The binder, a nanobody, covered a patch on a nitroreductase family protein from Anaerostipes where a helix ran into a loop. The patch offered hydrophobic side chains and exposed backbone, bordered by charged residues. All structures and effects on binding described here were computed, and none was tested experimentally.

Target sequence: MNRVMISEKAKTVFDVISSRRSCRAYQEKDIPDEELNLILAAGRMAPSGGNSKTARVIVFLREDIITELESRVQYEFAGMLYKEGMYKSLYSTIKKAREKNLHFTYGAPVLILLANKKEYENRIADCAVMAENMMIAAASLEIGSCYVNQVHWLSDNVYIRNFLEMYGLEKDEDICASLILGYPDQAFGDRIDRGNKTLIYK

Starting nanobody, numbered sequentially rather than by an antibody scheme: QVQLQESGGGLVEAGGSLRLSCLGSGLTGSLGEAGWFRQAPGKEREFVASIDKDGDDENYADSVKGRFTISRDNAKNTVYLQMSSLKPEDTAVYYCAGSDAGGPHVWGQGTQVTVSS

Modelled complex:
Amino acid sequence: MNRVMISEKAKTVFDVISSRRSCRAYQEKDIPDEELNLILAAGRMAPSGGNSKTARVIVFLREDIITELESRVQYEFAGMLYKEGMYKSLYSTIKKAREKNLHFTYGAPVLILLANKKEYENRIADCAVMAENMMIAAASLEIGSCYVNQVHWLSDNVYIRNFLEMYGLEKDEDICASLILGYPDQAFGDRIDRGNKTLIYK
Amino acid sequence: QVQLQESGGGLVEAGGSLRLSCLGSGLTGSLGEAGWFRQAPGKEREFVASIDKDGDDENYADSVKGRFTISRDNAKNTVYLQMSSLKPEDTAVYYCAGSDAGGPHVWGQGTQVTVSS
């Protein structure tokens, strides 16, 4: 970019992307409806495979609903067994659940679940790009976010499904992604570009 | 279908011992990772012990370390829980959990253990 001036629009977008960090401590302050609606709209504008637009957004704002879901998630993970080669974060989740110390929403006032059709090949990818759009939009509003997987990992679990179906999850859907939102109650270190290996053919 | 059947529960005085057994049936292969859980009246189910498929790694809840030993006999598709120095607080329904060759986790129906003072 040294030889090319970037527009103020481009600079703003890059600054927002650079400022987004996973937030795991939240103030008790609620997100105003207007700002939440902007974040949700950003998610709905994400691309989808083949323009399917089958993803659905389920938003929890009520502490009692979020707490009950957390309790069910903790109960189900506490009953799981470790498996050889288990993903490290899943192992850690089970361990915390057995210790009755699994709080996957970190006290955030908003939990968003992204559902999609079980039989749709791009169901997870579509929801993940929606979640990323929402997280970028939240960062632009100085709202913290974190991508969380515990509900996705339990998407086939009967106890979890029975709860979520009371709140609109359809029988032919999975929870494919989820995120939490809230005003940060933590400081963030400088953002570091870790640089995935990139191959460029010219 | 894979089924797990617990046995060996009963009434025992404090300080006594019991051995629980969990027999796997309907397996397509051998019994995989297995464990014991318990649920006391009015309480949530809690982890007790687990053992990997080869018997090399054992895990125990802090409340039972040094008193309970998990083991397995893969030739019989059976997992055991040897309980010693039993306390009234160990009173619960004990459930076996396990998987068929890395497949879905299944539960047994439970066996009652009652420890009198």

At the start, the binder's framework supplied much of the interface: E44 and R45 lay against target Y75, F37 against G79 and L81, W107 against G79, and F47 against R98. Among the binding loops (CDRs), E33 met target L81, Y82 and K83, while K53 formed a salt bridge with target E84. Binder G102, G103 and H105 added hydrogen bonds.

## Mutant 1: S50Y and H105L

Combining S50Y in CDR2 with H105L in CDR3 decreased predicted affinity. Binder S50 had grazed target L81 and R98, while H105 had rested on target M80 and hydrogen-bonded to the G79 backbone. The mutant could not be placed reliably. A leucine side chain cannot make that bond, and tyrosine needs more room than serine, so either mutation could have been responsible.

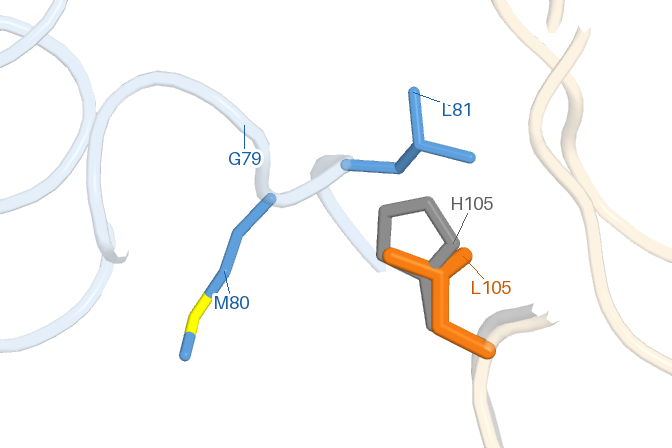
H105L overlaid on the earlier pose, with the old side chain in gray, the new one in orange, and target G79, M80 and L81 in blue. Only one of the repeated predictions is pictured each time, with dashes for its possible hydrogen bonds; only those that persist from model to model count as bonds in the text.

## Mutant 2: A34I

The CDR1 mutation A34I was predicted to weaken binding. Alanine had made only marginal contact with target L81, and no dependable pose emerged with isoleucine. The larger, branched side chain may have disturbed the binder's local packing.

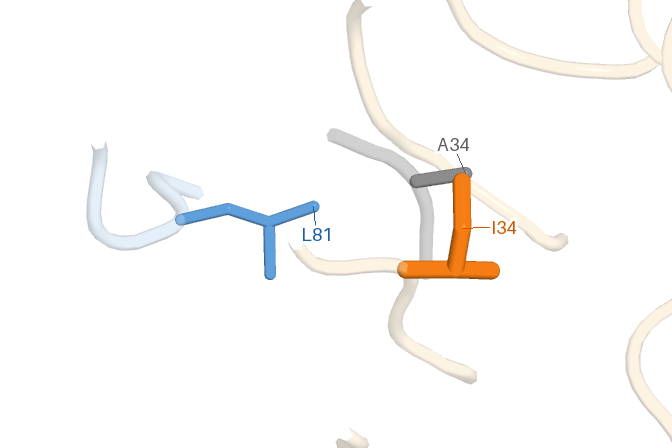
A34I beside target L81.

## Mutant 3: N59S

With N59S in CDR2, the mutant ranked worse than the starting design. Asparagine had only brushed target Y82, and the placement of the serine mutant was uncertain. So slight a contact did not explain the loss.

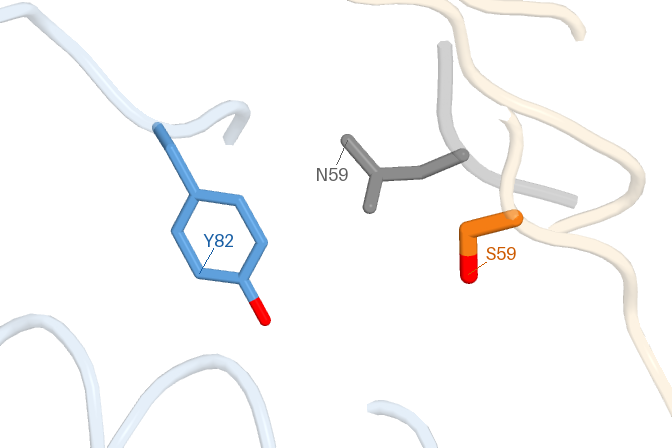
N59S near target Y82.

## Mutant 4: G35A and S50G

Predicted affinity decreased sharply when G35A in CDR1 was paired with S50G in CDR2. Both original residues had lightly touched target L81, and S50 had also reached R98. The mutations added a methyl group at one site and removed a polar side chain at the other. No reliable pose resulted, and their effects could not be separated.

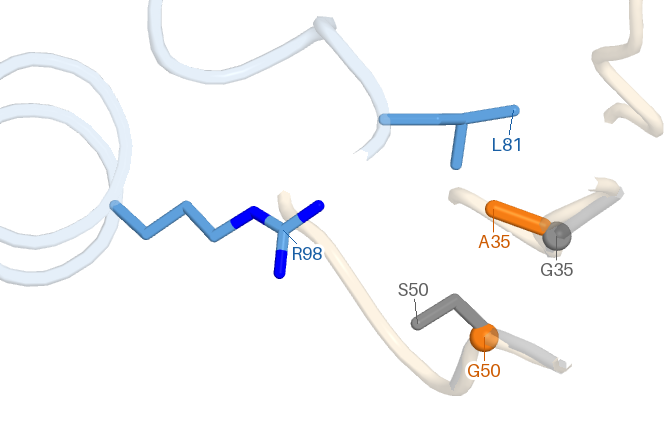
S50G and G35A overlaid on the earlier pose, with target L81 and R98.

## Mutant 5: H105F

H105F in CDR3 was predicted to be very harmful, and the starting design remained the best so far. Histidine had combined packing against target M80 with a hydrogen bond to the G79 backbone. Phenylalanine kept a ring but lacked the nitrogens needed for that bond. This suggested that polarity mattered here, although the mutant's pose was too uncertain to confirm it.

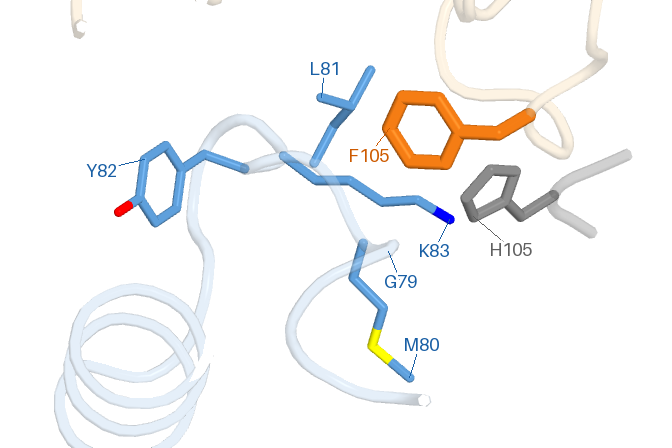
H105F with the target stretch from G79 to K83.

## Mutant 6: G32Y and D52L

Together, G32Y in CDR1 and D52L in CDR2 greatly increased predicted affinity. Neither original residue had held a steady contact. Now Y32 lay across target Y82, K83 and E84, and L52 just reached Y82. Elsewhere, binder E33 gained a salt bridge to target R98, binder E46 a salt bridge to K100, and binder S50 a hydrogen bond to R98.

The tyrosine supplied a broad packing surface where glycine had none, and leucine replaced a charge near an aromatic ring. Either could have helped, and both were carried forward.

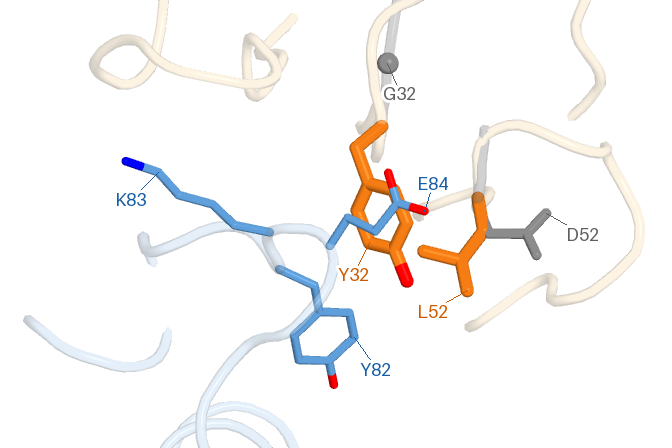
G32Y and D52L with target Y82, K83 and E84, the old binder overlaid on the new pose.

## Mutant 7: D100Q

Adding D100Q in CDR3 was predicted to strengthen binding, and the mutant became the best design so far. Aspartate had made no lasting contact, whereas glutamine lightly touched target K83. That contact hardly accounted for the gain, and simple charge pairing would have favored aspartate near a lysine.

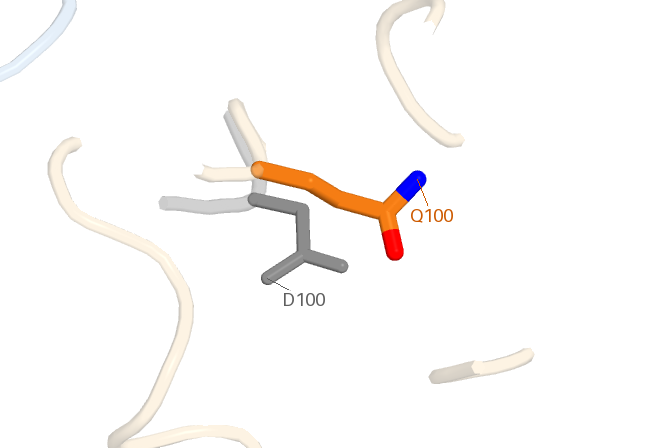
D100Q, with no target residue close enough to be drawn.

## Mutant 8: Y32T

The CDR1 mutant Y32T ranked far worse than the best design so far. Threonine still met target Y82 and K83 but no longer reached E84. The salt bridge from binder K53 to target E84 disappeared, as did the hydrogen bond from binder S50 to target R98. The large ring had probably both covered the loop and helped keep neighboring polar contacts aligned.

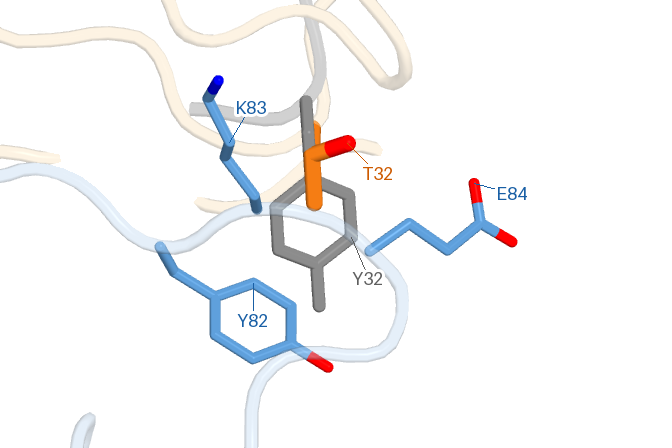
Y32T against target Y82, K83 and E84.

## Mutant 9: S99Y and H105F

The CDR3 pair S99Y and H105F was predicted to be harmful. By this stage, binder S99 touched target L81 and hydrogen-bonded to the Y82 backbone, while binder H105 touched M80, L81 and K83 and bonded to the L81 backbone. The aromatic replacements offered only packing, Y99 against K83 and F105 against L81.

Contacts also changed farther away. Binder F47 met target G79, N59 met R98, and D62 formed a salt bridge with K100, but binder F37 left target G79, and E44 and R45 left Y75. The new contacts apparently did not make up for the losses.

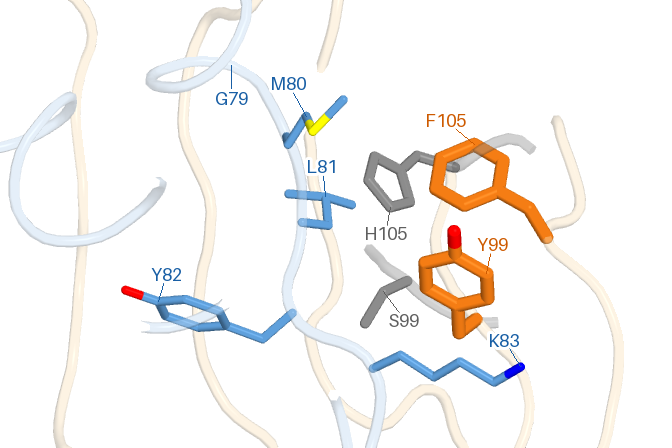
S99Y and H105F along target residues G79 to K83.

## Mutant 10: H105Q

Predicted affinity increased with H105Q in CDR3, and the mutation was kept. Glutamine gave up histidine's contact with target K83 but preserved the packing against M80 and L81. It also hydrogen-bonded to the backbone of G79 as well as L81. Its flexible amide, which can both donate and accept hydrogen bonds, probably matched this exposed backbone better. That reading also fitted the poorer results of mutants carrying leucine or phenylalanine here.

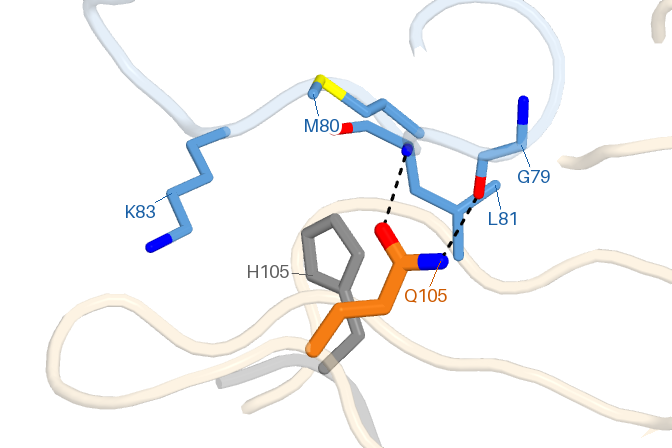
H105Q with target G79, M80, L81 and K83.

## Mutant 11: G102D

G102D in CDR3 left predicted affinity about the same and was not adopted. The glycine's initial backbone bond to target K83 was no longer a steady feature of the best design so far, and aspartate found no regular partner either. The position seemed to tolerate a charge because it contributed little to the interface.

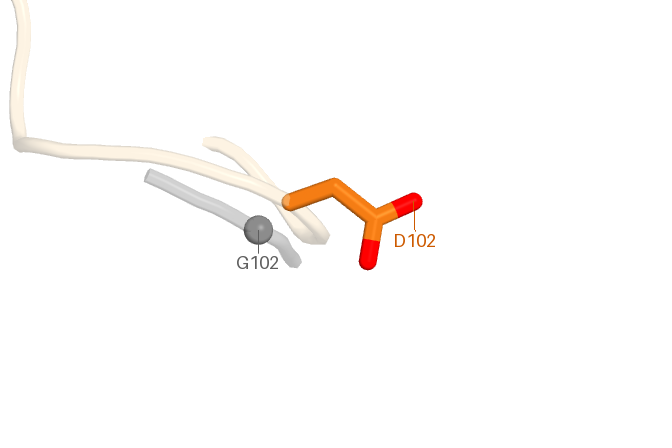
G102D, with no target residue near enough to appear.

## Mutant 12: E33F

In CDR1, E33F was predicted to weaken binding greatly. Glutamate had packed against target L81 and Y82, hydrogen-bonded to the Y82 backbone and formed a salt bridge with R98. The mutant had no trustworthy pose. Phenylalanine could offer packing but could not replace the carboxylate's polar interactions, which was a likely cause of the decline.

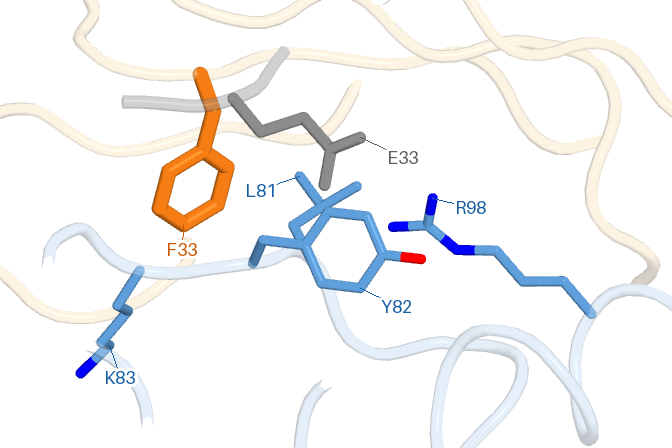
E33F overlaid on the earlier pose, with target L81, Y82, K83 and R98.

## Mutant 13: G35I

The mutant carrying G35I in CDR1 ranked worse. Isoleucine packed against target L81, which glycine had only skimmed, and new contacts joined binder A97 to L81 and binder F37 to target A78. However, binder E33 and F37 both lost their packing against L81, and E46 lost its salt bridge to target K100. The added bulk appeared to displace existing partners of the target leucine.

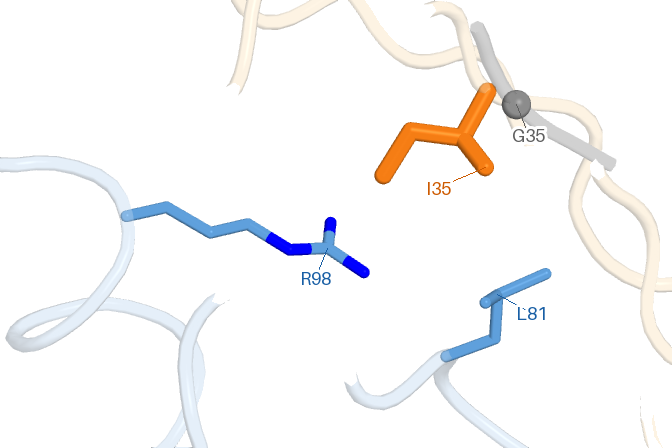
G35I with target L81 and R98.

## Mutant 14: D56G

D56G in CDR2 was predicted to be harmless but offered no clear gain, so aspartate stayed. Neither residue made a persistent contact with the target, consistent with a position outside the interface.

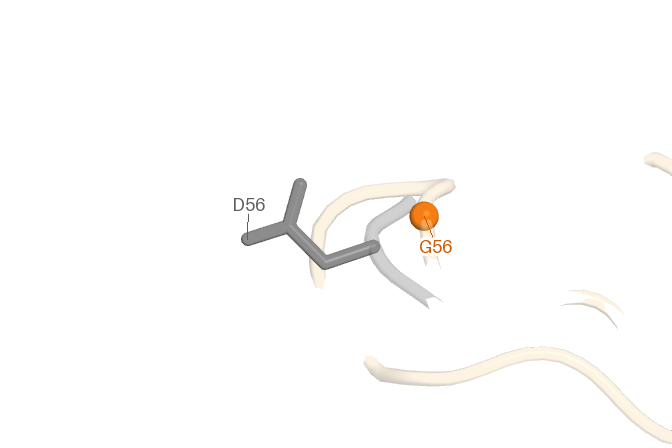
D56G, with no target residue within drawing distance.

## Mutant 15: S99Y

On its own, the CDR3 mutation S99Y caused a large decrease in predicted affinity. Tyrosine spread across target L81, Y82 and K83 but lost serine's hydrogen bond to the Y82 backbone. The backbone bond between binder G103 and target K83 also vanished. The small serine probably let CDR3 approach closely enough for these bonds, and broader packing was no substitute.

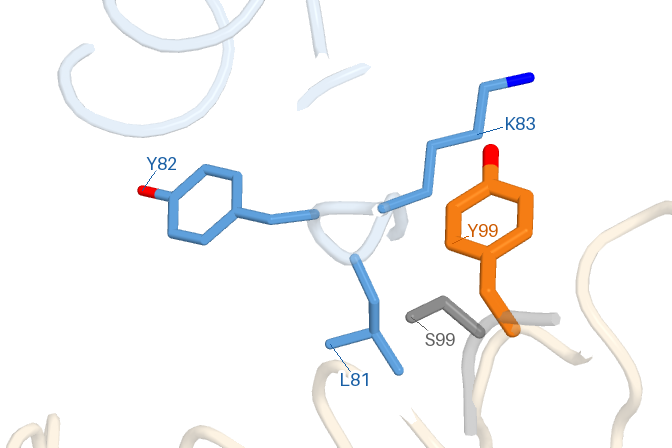
S99Y beside target L81, Y82 and K83.

## Mutant 16: Y32F and E33Y

With both Y32F and E33Y in CDR1, the mutant ranked far worse. The binder shifted, and these positions left the target loop around Y82: F32 now met target E68 and F163, and Y33 met F163 and M166. Binder residues 33 and 50 lost their bonds to target R98, E46 its bridge to K100, and S99 its packing against L81. Given the E33F result, removal of the glutamate was a plausible cause, though this pair alone could not establish it.

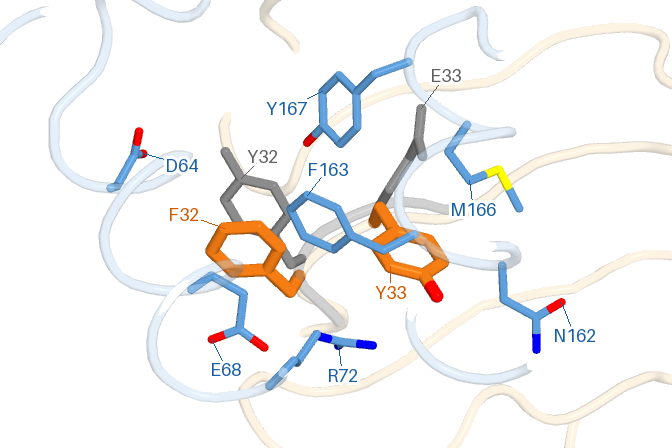
E33Y and Y32F with target residues including E68, F163 and M166, the old binder overlaid on the new pose.

## Mutant 17: S50F

S50F in CDR2 was predicted to weaken binding. It traded serine's hydrogen bond to target R98 for packing against Y82. Binder A97 gained contact with target L81, while Q105 lost contact with M80. The earlier mutants with tyrosine or glycine at position 50 had also fared poorly, although each carried another mutation. A small hydroxyl-bearing side chain seemed best suited to this site.

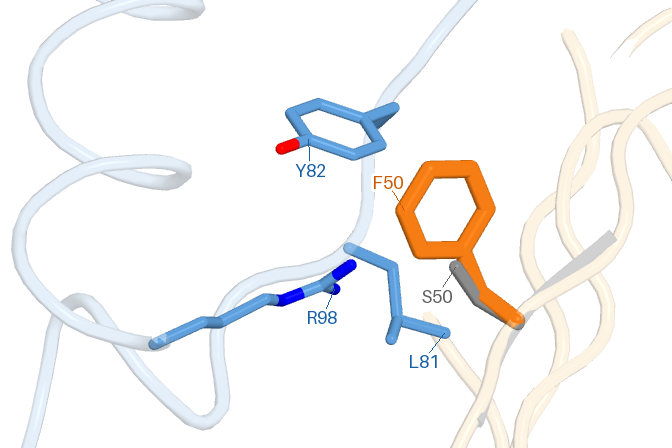
S50F among target L81, Y82 and R98.

## Mutant 18: Y32F

Made alone, Y32F in CDR1 left predicted affinity essentially unchanged, and tyrosine was retained. Phenylalanine covered target Y82, K83 and E84 just as tyrosine had. Set beside Y32T, this implied that the ring mattered and the hydroxyl was dispensable. It also pointed to E33Y as the main source of harm in mutant 16.

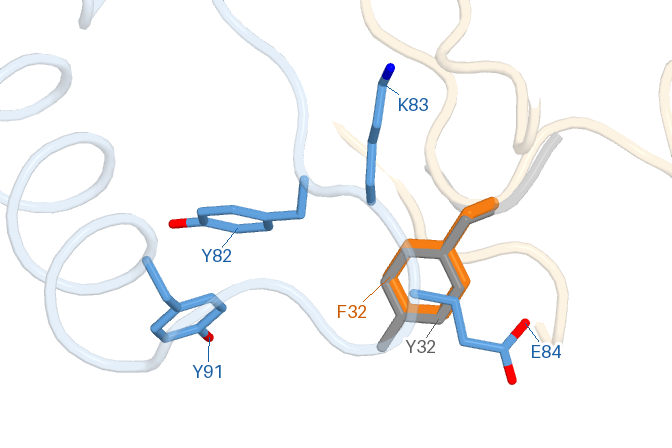
Y32F with target Y82, K83, E84 and Y91.

## The final design

The best design overall was mutant 10, which carried G32Y, D52L, D100Q and H105Q. It ranked far better than the starting nanobody, and its interface was predicted with confidence.

Final sequence: QVQLQESGGGLVEAGGSLRLSCLGSGLTGSLYEAGWFRQAPGKEREFVASILKDGDDENYADSVKGRFTISRDNAKNTVYLQMSSLKPEDTAVYYCAGSQAGGPQVWGQGTQVTVSS

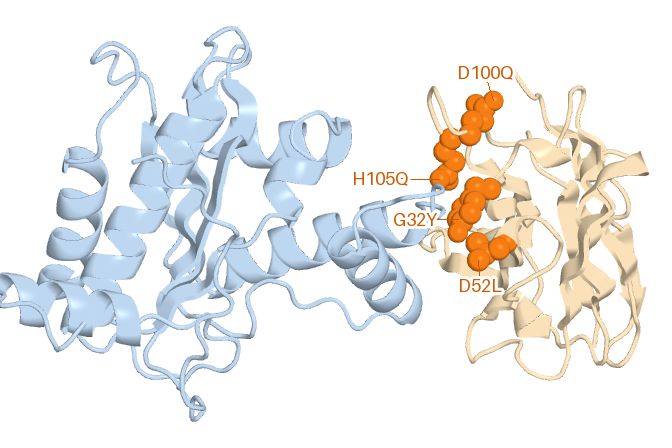
The whole final complex, with the target in pale blue, the binder in pale orange, and the side chains from G32Y, D52L, D100Q and H105Q as orange spheres.

The predictions favored a binder that packed around the target stretch from G79 to E84 while hydrogen-bonding to its backbone. On the binder, this meant an aromatic ring at position 32, glutamate at 33 to link target Y82 and R98, small polar serines at 50 and 99, and glutamine at 105 for the backbone of target G79 and L81. Binder L52 and Q100 belonged to the favored design, but their roles remained unclear.

Around this core, binder K53 and E46 paired with target E84 and K100, G103 bonded through its backbone to target K83, and framework residues F37, E44, R45 and F47 provided packing. None of these supporting positions was varied.

The predictions argued against shrinking binder residue 32, placing aromatic rings at 33, 50, 99 or 105, and adding bulk at 34 or 35. On this surface, a larger side chain was favored where it added contact while leaving the close hydrogen bonds and salt bridges intact.